Substitutions in a nanobody designed against a RelE family toxin

The target is a type II toxin-antitoxin system RelE family toxin from an unclassified Microbacterium.

Target sequence: MNWVTSFADSAWRDFDGLPPKIAQAIVEFTVHTLPENPLRMSKPLLEDFEGLQSARRGDYRVLFYLEEPNQLIVVRARHRRDAYRPPAPGMN

Starting nanobody, numbered sequentially along the chain: QVQLQESGGGLVQAGGSLRLSCAASGTISSIYLWGWYRQAPGKERELVASIFSSGRIYYADSVKGRFTISRDNAKNTVYLQMNSLKPEDTAVYYCAVYAYLSGSSSSLYQYWGQGTQVTVSS

Structure prediction before any mutation:
């Protein structure tokens, strides 16, 4: 309930490549919707992406991790065709 | 924190024009995204137009070609020029920003203005 969203540098670069309508929708989703129940609204990733969660917004994917006590850190926001392209984005 | 001051609303006849302004002040490090939203009675709030720090712009289909968003970074102000107004544009218009605060560069916060009434009569 208390999760506060922030965006890593990698996520900022991804937003610059998205259509404006999509970028707007993802910002709203990650700031207002996803923090309400991030683990329920996402799935854990495996292998090179282990430690990250993936949430779906239409044809797009938002990769994030949770950092206690209350940080939701978005590291990637891409179309599903590119969302899991190596290398995985860094985590703290 | 951040305060948003909206102005420019009012009553106008269909086919007319209005220009909304929204000035931001407070402990702002940077503004990533400006947005104009509207809410008519009994309806959900909807995004009308937005402009990113990069200069990229989004318009809702219902206003594309009639509304123009612009900004003045020196004044921390965003504008919405509304032309060819229709009765269905009648709503309370809200300015909102997603901004980083001074002293807190890792968190993106949203702030809202109090809204300004736009009424378009036939």
């Amino acid at each position: 309930m208390n999760w506060v969203t922030s965006f890593a540098d990698s996520a900022w670069r991804d937003f610059d490549g998205l259509p404006p309508k999509i970028a707007q929708a993802i910002v709203e989703f990650t700031v207002h919707t996803l923090p309400e129940n991030p683990l329920r609204m996402s799935k854990p990733l495996l292998e090179d992406f282990e430690g990250l969660q993936s949430a779906r917004r239409g044809d797009y994917r938002v990769l994030f991790y949770l950092e206690e006590p209350n940080q939701l850190i978005v590291v990637r926001a891409r179309h599903r065709r590119d969302a899991y392209r190596p290398p995985a984005p860094g985590m703290n | 924190q951040v305060q948003l001051q909206e102005s420019g609303g009012g009553l106008v006849q269909a086919g007319g024009s209005l220009r909304l302004s929204c000035a931001a002040s407070g402990t702002i490090s940077s503004i990533y995204l400006w947005g104009w939203y509207r809410q008519a009675p009994g309806k959900e709030r909807e995004l009308v137009a937005s402009i990113f720090s990069s200069g990229r712009i989004y318009y809702a289909d219902s206003v594309k070609g009639r509304f123009t968003i612009s900004r003045d970074n020196a004044k921390n102000t965003v504008y919405l020029q509304m032309n060819s107004l229709k009765p269905e544009d009648t709503a309370v218009y809200y300015c909102a920003v997603y901004a980083y605060l001074s002293g807190s560069s890792s968190s993106l916060y949203q702030y809202w203005g109090q809204g300004t009434q736009v009424t378009v009569s036939s």

Every structure and every change in binding described here is predicted, not measured.

In the first round, the model indicates that Y58W weakens the interface with the target. Tyr58, in CDR2 of the binder, lies against Pro20 and Lys21 of the target. Tryptophan keeps both partners, and binder Leu33 even gains contact with target Val27, so the contacts do not explain the decline. The starting design remains the parent sequence.

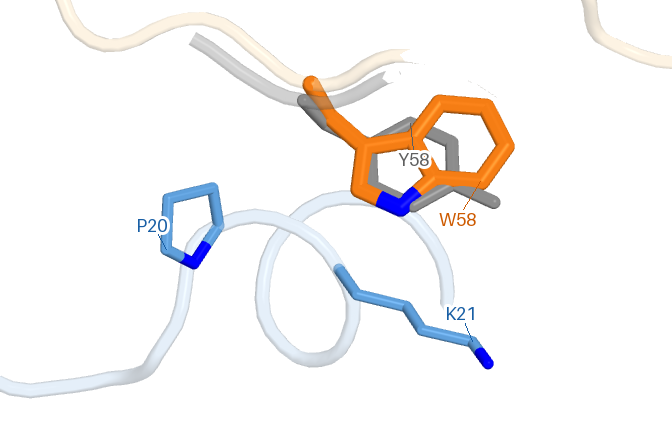
Y58W beside target Pro20 and Lys21, with the old side chain in gray, the new one in orange and target residues in blue. Here and below, any dashes link polar atoms that lie close in one sampled model; the description keeps to bonds found in a majority of the models.

The variant carrying S50T and F52W appears, by prediction, to bind far less strongly than the parent sequence. In CDR2, Ser50 hydrogen bonds to target Gln24, while Phe52 rests on target Pro20, Ala23 and Gln24. The variant cannot be placed reliably on the target. Both replacements add bulk and may crowd Gln24, but their effects cannot be separated, and both are discarded.

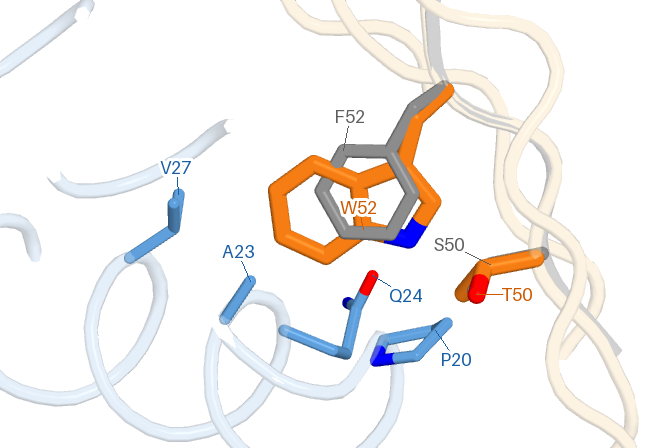
S50T and F52W laid onto the parent pose, near target Pro20, Ala23, Gln24 and Val27.

The effect of Y58K is a sharp fall in predicted affinity. No dependable complex emerges, and Tyr58 stays. Lysine removes the ring that covers target Pro20 and could bring a positive charge near target Lys21. Since tryptophan costs less, the site probably favors an aromatic ring, with tyrosine the better fit.

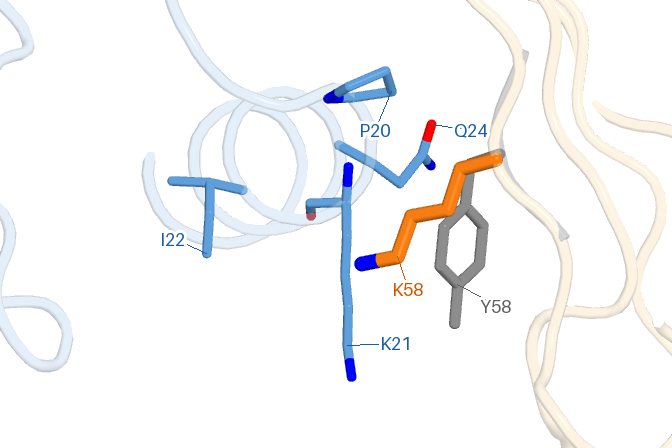
Y58K laid onto the parent pose, near target Pro20, Lys21, Ile22 and Gln24.

Set against the parent sequence, the F52L variant is predicted to bind much more weakly. Its position on the target is uncertain, and it is dropped. Leucine is still nonpolar, so hydrophobicity alone seems insufficient: the flat phenyl ring may be needed to span target Pro20, Ala23 and Gln24.

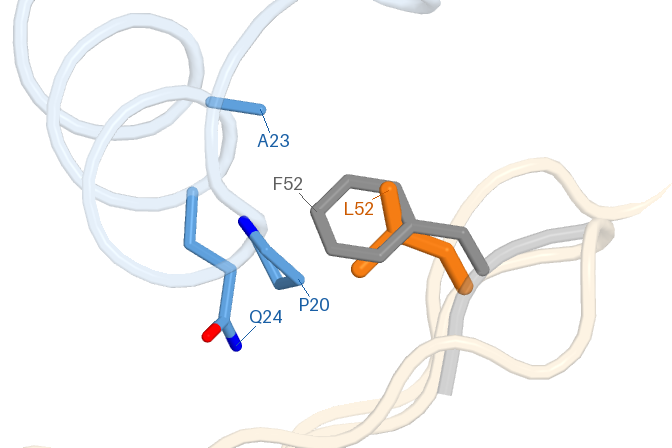
F52L beside target Pro20, Ala23 and Gln24.

The pairing of S50N and S106Y amounts to a large downgrade in modelled binding. Binder Ser50 hydrogen bonds to target Gln24, whereas Ser106, in CDR3, only grazes target Ser6 and Phe7. With no trustworthy structure for the variant, either enlargement could be responsible, and neither is kept.

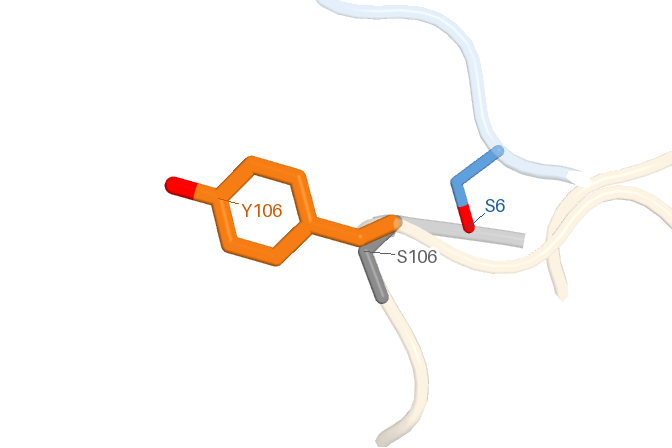
S106Y beside target Ser6.

Together, Y98D and S107M leave the binder's predicted hold on the target far looser. In CDR3, Tyr98 covers target Val27 and Val31 and hydrogen bonds to target His32, while Ser107 brushes target Val4, Thr5, Ser6 and Gln71. Aspartate would put a charge beside the valines, and methionine needs more room than serine. The model settles on no clear arrangement, so the cause is unresolved and the parent sequence stands.

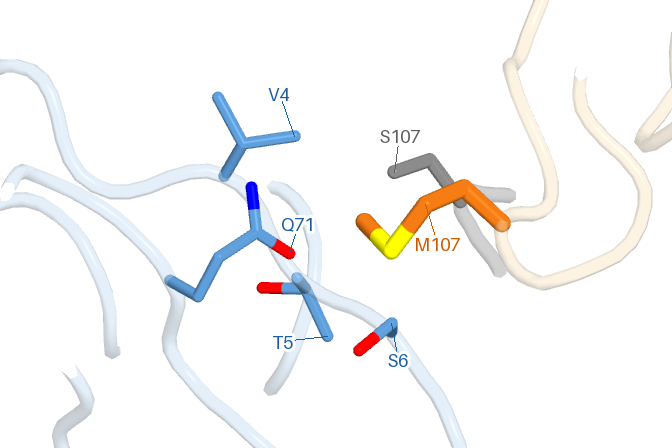
S107M laid onto the parent pose, near target Val4, Thr5, Ser6 and Gln71.

According to the model, Q110Y leaves the interface about as strong as before. Gln110, in CDR3, touches and hydrogen bonds to target His32; tyrosine does both and also reaches target Val31. Elsewhere, binder Leu33, Tyr98 and Ser107 gain contact with target Val27, His32 and Val4, respectively, but binder Tyr100 loses its hydrogen bond to target Trp12. A ring evidently fits here, though the substitution is not adopted.

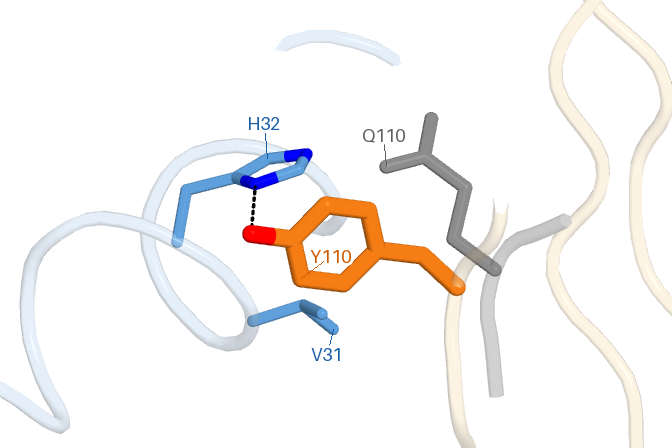
Q110Y beside target Val31 and His32.

The F52N variant is expected to bind far less strongly than the parent sequence. It has no well-defined placement and is set aside. A small polar amide is a poor substitute for a ring over target Pro20 and Ala23, and, as with leucine, the lost flat surface is a plausible cause.

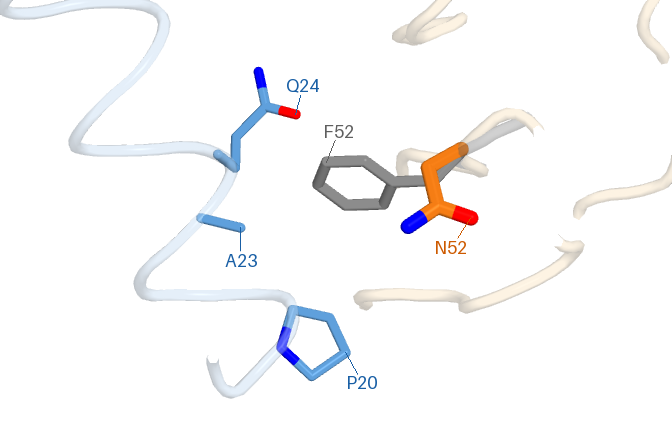
F52N laid onto the parent pose, near target Pro20, Ala23 and Gln24.

The combined effect of F52Y and R56K is a steep drop in computed affinity. Arg56, in CDR2, lies against target Pro20 and hydrogen bonds to the backbone of target Phe15, Asp16 and Leu18. Lysine keeps the charge but lacks the broad guanidinium group, and tyrosine adds a hydroxyl to the ring at binder position 52. Either could account for the failure to find a reliable complex, and neither is retained.

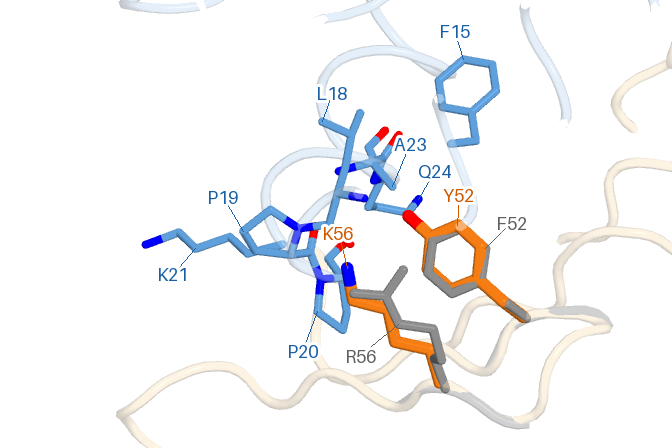
F52Y and R56K laid onto the parent pose, near target Phe15, Leu18, Pro20, Ala23 and Gln24.

Compared with the parent sequence, the variant with Y98S and Y109L binds much more weakly in the model. It removes the CDR3 ring that covers target Val27 and Val31 and the one that rests on target Val4. Its placement is too uncertain to show which loss matters more, and both tyrosines stay.

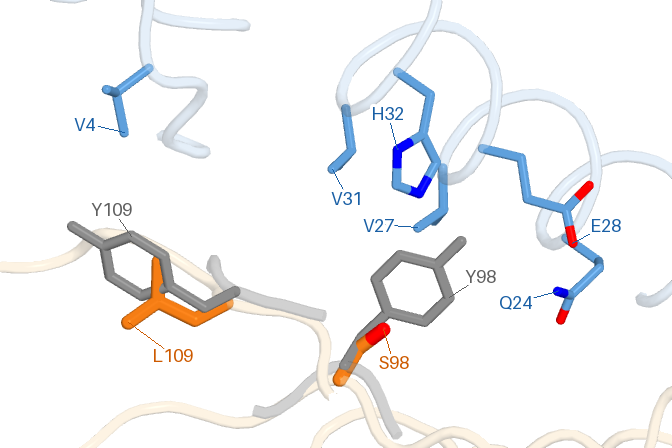
Y98S and Y109L laid onto the parent pose, near target Val4, Val27, Val31 and His32.

Y32A represents an upgrade to predicted binding, and the variant becomes the parent sequence. Tyr32, in CDR1, touches target Trp12, and alanine keeps that contact. Binder Leu33, Tyr98 and Ser107 gain contact with target Val27, His32 and Val4, respectively. The smaller residue may let the loops settle, but the same gains accompanied Q110Y without benefit, so they do not fully explain the result.

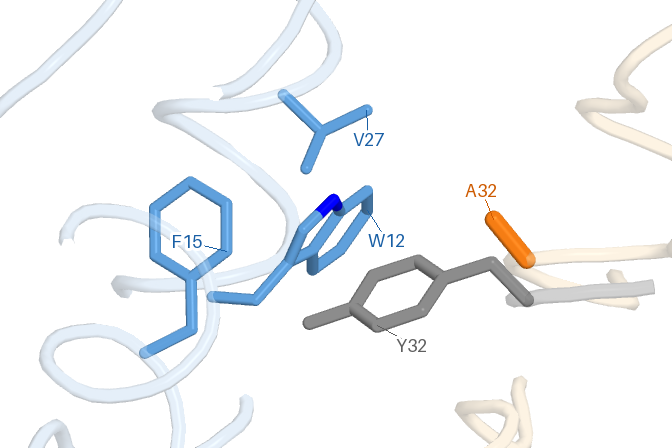
Y32A beside target Trp12, Phe15 and Val27.

Y98T leaves the modelled grip on the target much looser than that of the new parent sequence. Binder Tyr98 now lies across target Val27, Val31 and His32, still hydrogen bonding to the histidine. Threonine offers a hydroxyl but is probably too short to bridge these residues. The variant yields no credible complex and is discarded.

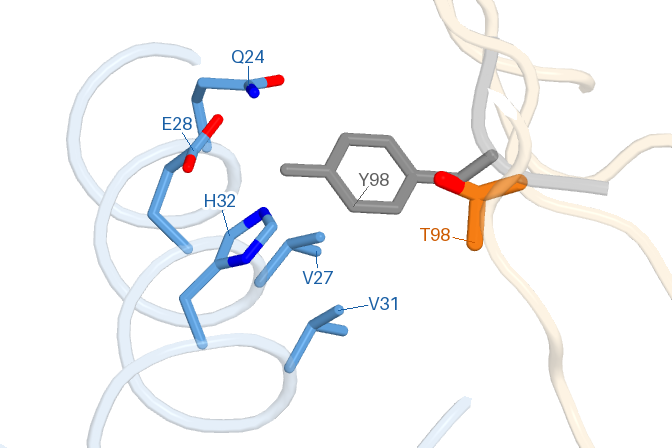
Y98T beside target Gln24, Val27, Glu28, Val31 and His32.

The model finds that Y98R greatly weakens the interface. Arginine has length and can donate hydrogen bonds, yet the binder again cannot be placed with confidence, and Tyr98 is retained. Short, long and charged replacements have all fared poorly, which suggests that the target's valines and histidine favor the aromatic ring itself.

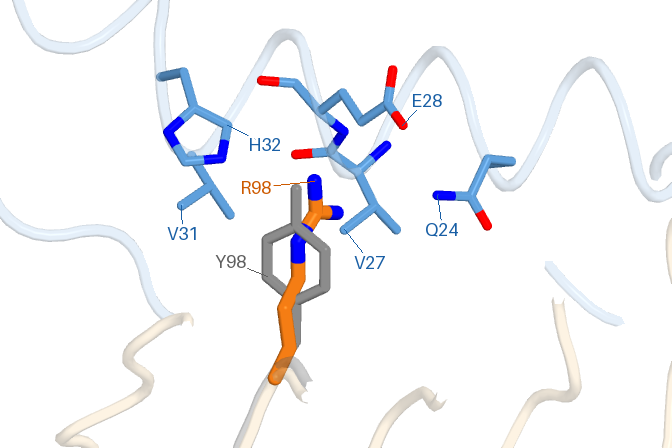
Y98R laid onto the parent pose, near target Gln24, Val27, Glu28, Val31 and His32.

The Q110F variant seems, in the prediction, to bind more strongly than the parent sequence, and replaces it. Phenylalanine keeps the contact with target His32 but gives up the hydrogen bond, and binder Arg56 loses its bond to the backbone of target Asp16. A nonpolar ring may suit the histidine while avoiding the cost of burying a polar group. That would fit the neutral result for tyrosine, although tyrosine was tried in a different parent sequence.

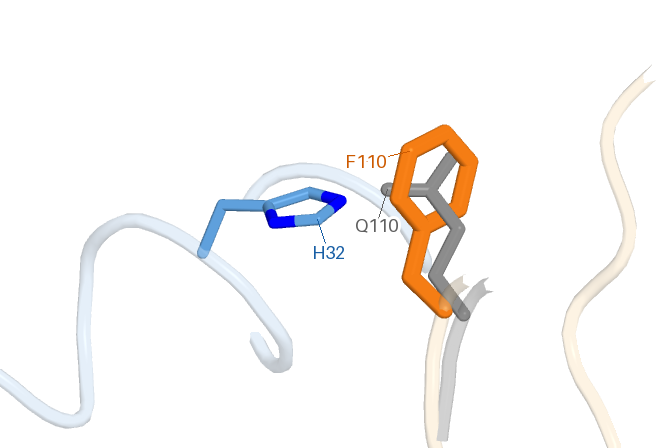
Q110F beside target His32.

The joint effect of A32Y and Y100F is to raise predicted affinity, and both are carried forward. The restored Tyr32 and the new Phe100, in CDR3, each touch target Trp12, though the hydrogen bond from Tyr100 disappears. Binder Phe52 and Tyr98 gain contact with target Pro20 and Glu28, respectively, and binder Ser107 hydrogen bonds to target Ser6. Neither substitution can be credited alone, but alanine at position 32 is evidently not required in this setting.

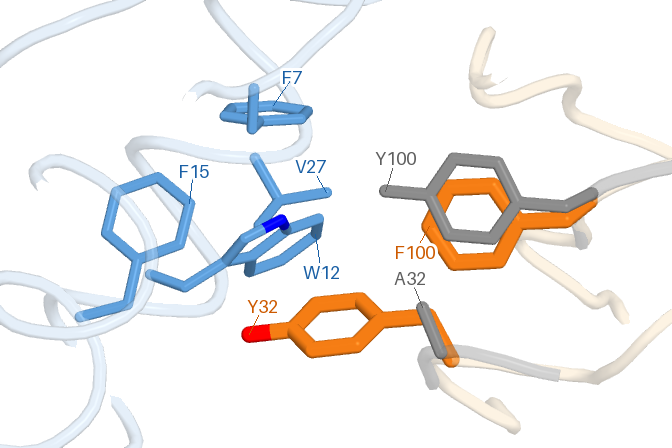
A32Y and Y100F beside target Phe7, Trp12, Phe15 and Val27.

Side by side, the S54N variant and the parent sequence are predicted to bind about equally. Ser54, in CDR2, has no lasting contact with the target, whereas asparagine reaches target Asp16 with a hydrogen bond. Binder Tyr98 meanwhile loses contact with target Glu28. The new bond may gain little over bonding to water, and the substitution is not kept.

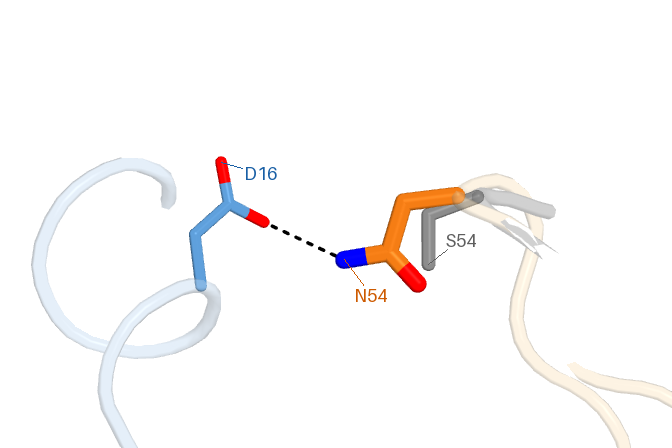
S54N beside target Asp16.

S54N combined with I57T is likewise neutral for modelled binding. Binder Asn54 again bonds to target Asp16, while binder Arg56 loses its bond to the backbone of target Phe15. Isoleucine and threonine at CDR2 position 57 both only skim target Pro20, which may be why the second substitution adds nothing apparent. The parent sequence is unchanged.

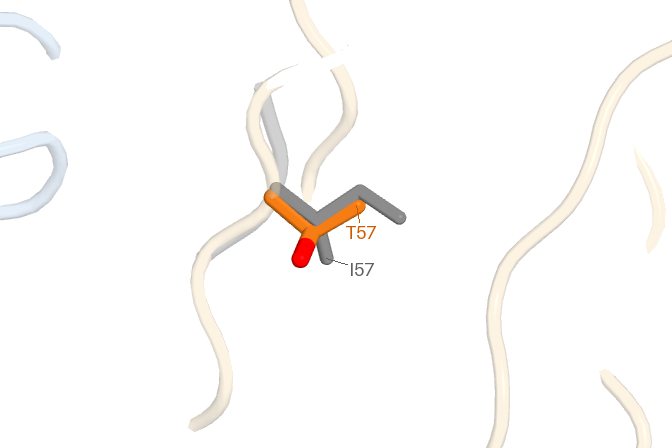
I57T, with no target residue close enough to be drawn.

S107L leaves the predicted hold on the target far looser. Binder Ser107 hydrogen bonds to target Ser6 and Gln71; leucine trades those bonds for contact with target Val4 and Ser6. Binder Tyr109 and Tyr98 also lose contact with target Val4 and Glu28, respectively. A small polar residue appears to suit this edge of the target's strands, consistent with the earlier methionine variant, and serine stays.

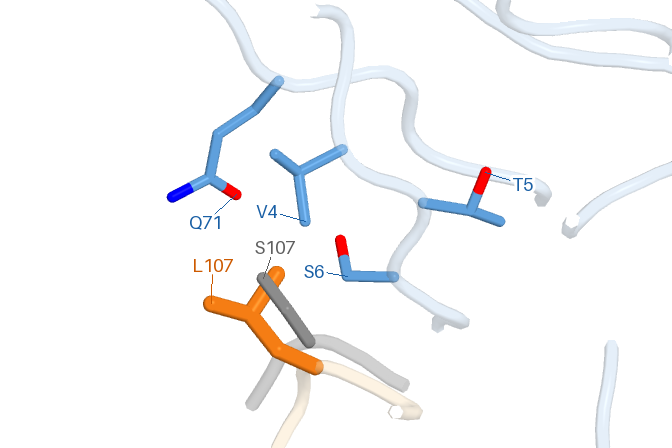
S107L beside target Val4, Thr5, Ser6 and Gln71.

The model suggests that L33K with R56L severely weakens the interface. Lysine puts a charge where Leu33, in CDR1, meets target Val27, and a leucine side chain cannot make the hydrogen bonds of Arg56 to the backbone of target Phe15, Asp16 and Leu18. Without a reliable structure the two effects cannot be told apart, and both substitutions are rejected.

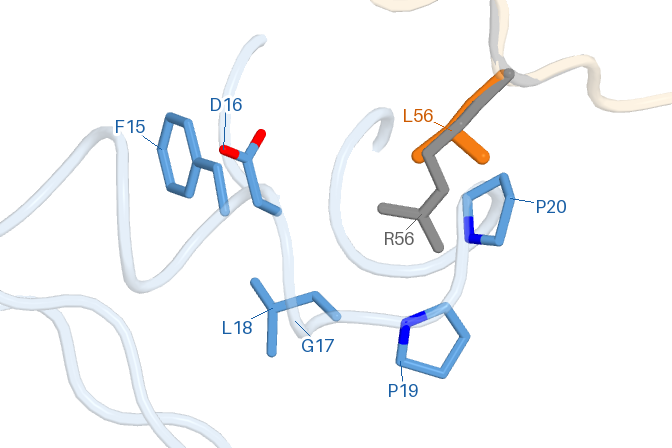
R56L laid onto the parent pose, near target Phe15, Asp16, Leu18 and Pro20.

The best design overall is the one produced by A32Y and Y100F. Because position 32 has reverted, it differs from the start only by Y100F and Q110F. It is predicted to bind far better than the starting design, with a confidently modelled interface.

Final sequence: QVQLQESGGGLVQAGGSLRLSCAASGTISSIYLWGWYRQAPGKERELVASIFSSGRIYYADSVKGRFTISRDNAKNTVYLQMNSLKPEDTAVYYCAVYAFLSGSSSSLYFYWGQGTQVTVSS

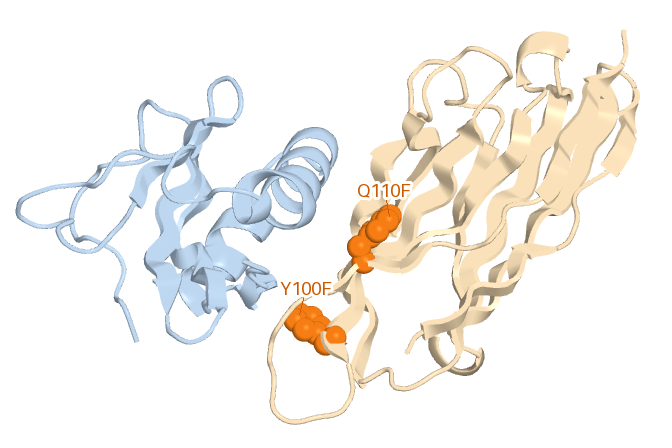
The final complex, with the target in pale blue, the binder in pale orange and side chains that differ from the start as orange spheres.

For this target, the predictions favor aromatic rings laid along its helical face. The clearest cases are binder Phe52 over target Pro20, Ala23 and Gln24, binder Tyr58 against target Pro20 and Lys21, and binder Tyr98 across target Val27, Glu28, Val31 and His32. Phenylalanine is favored at binder position 110, beside target His32, and the best design also has it at position 100, next to target Trp12, a residue that accepts either tyrosine or alanine at binder position 32.

Among polar contacts, the predictions favor a small hydrogen-bonding residue at binder position 107, facing target Ser6 and Gln71. Binder Ser50, Arg56, Leu33 and Tyr109 seem worth preserving, although they were changed only in pairs. The untested contacts of framework Tyr37 with target Gln24 and Glu28, framework Leu47 with target Gln24, and CDR3 Leu108 with target Thr5 and Phe7 complete the interface. The predictions argue against removing the rings at binder positions 52, 58 and 98, enlarging the ring at 58, or placing a bulky nonpolar residue at 107, and they show no clear return from an added hydrogen bond at 54.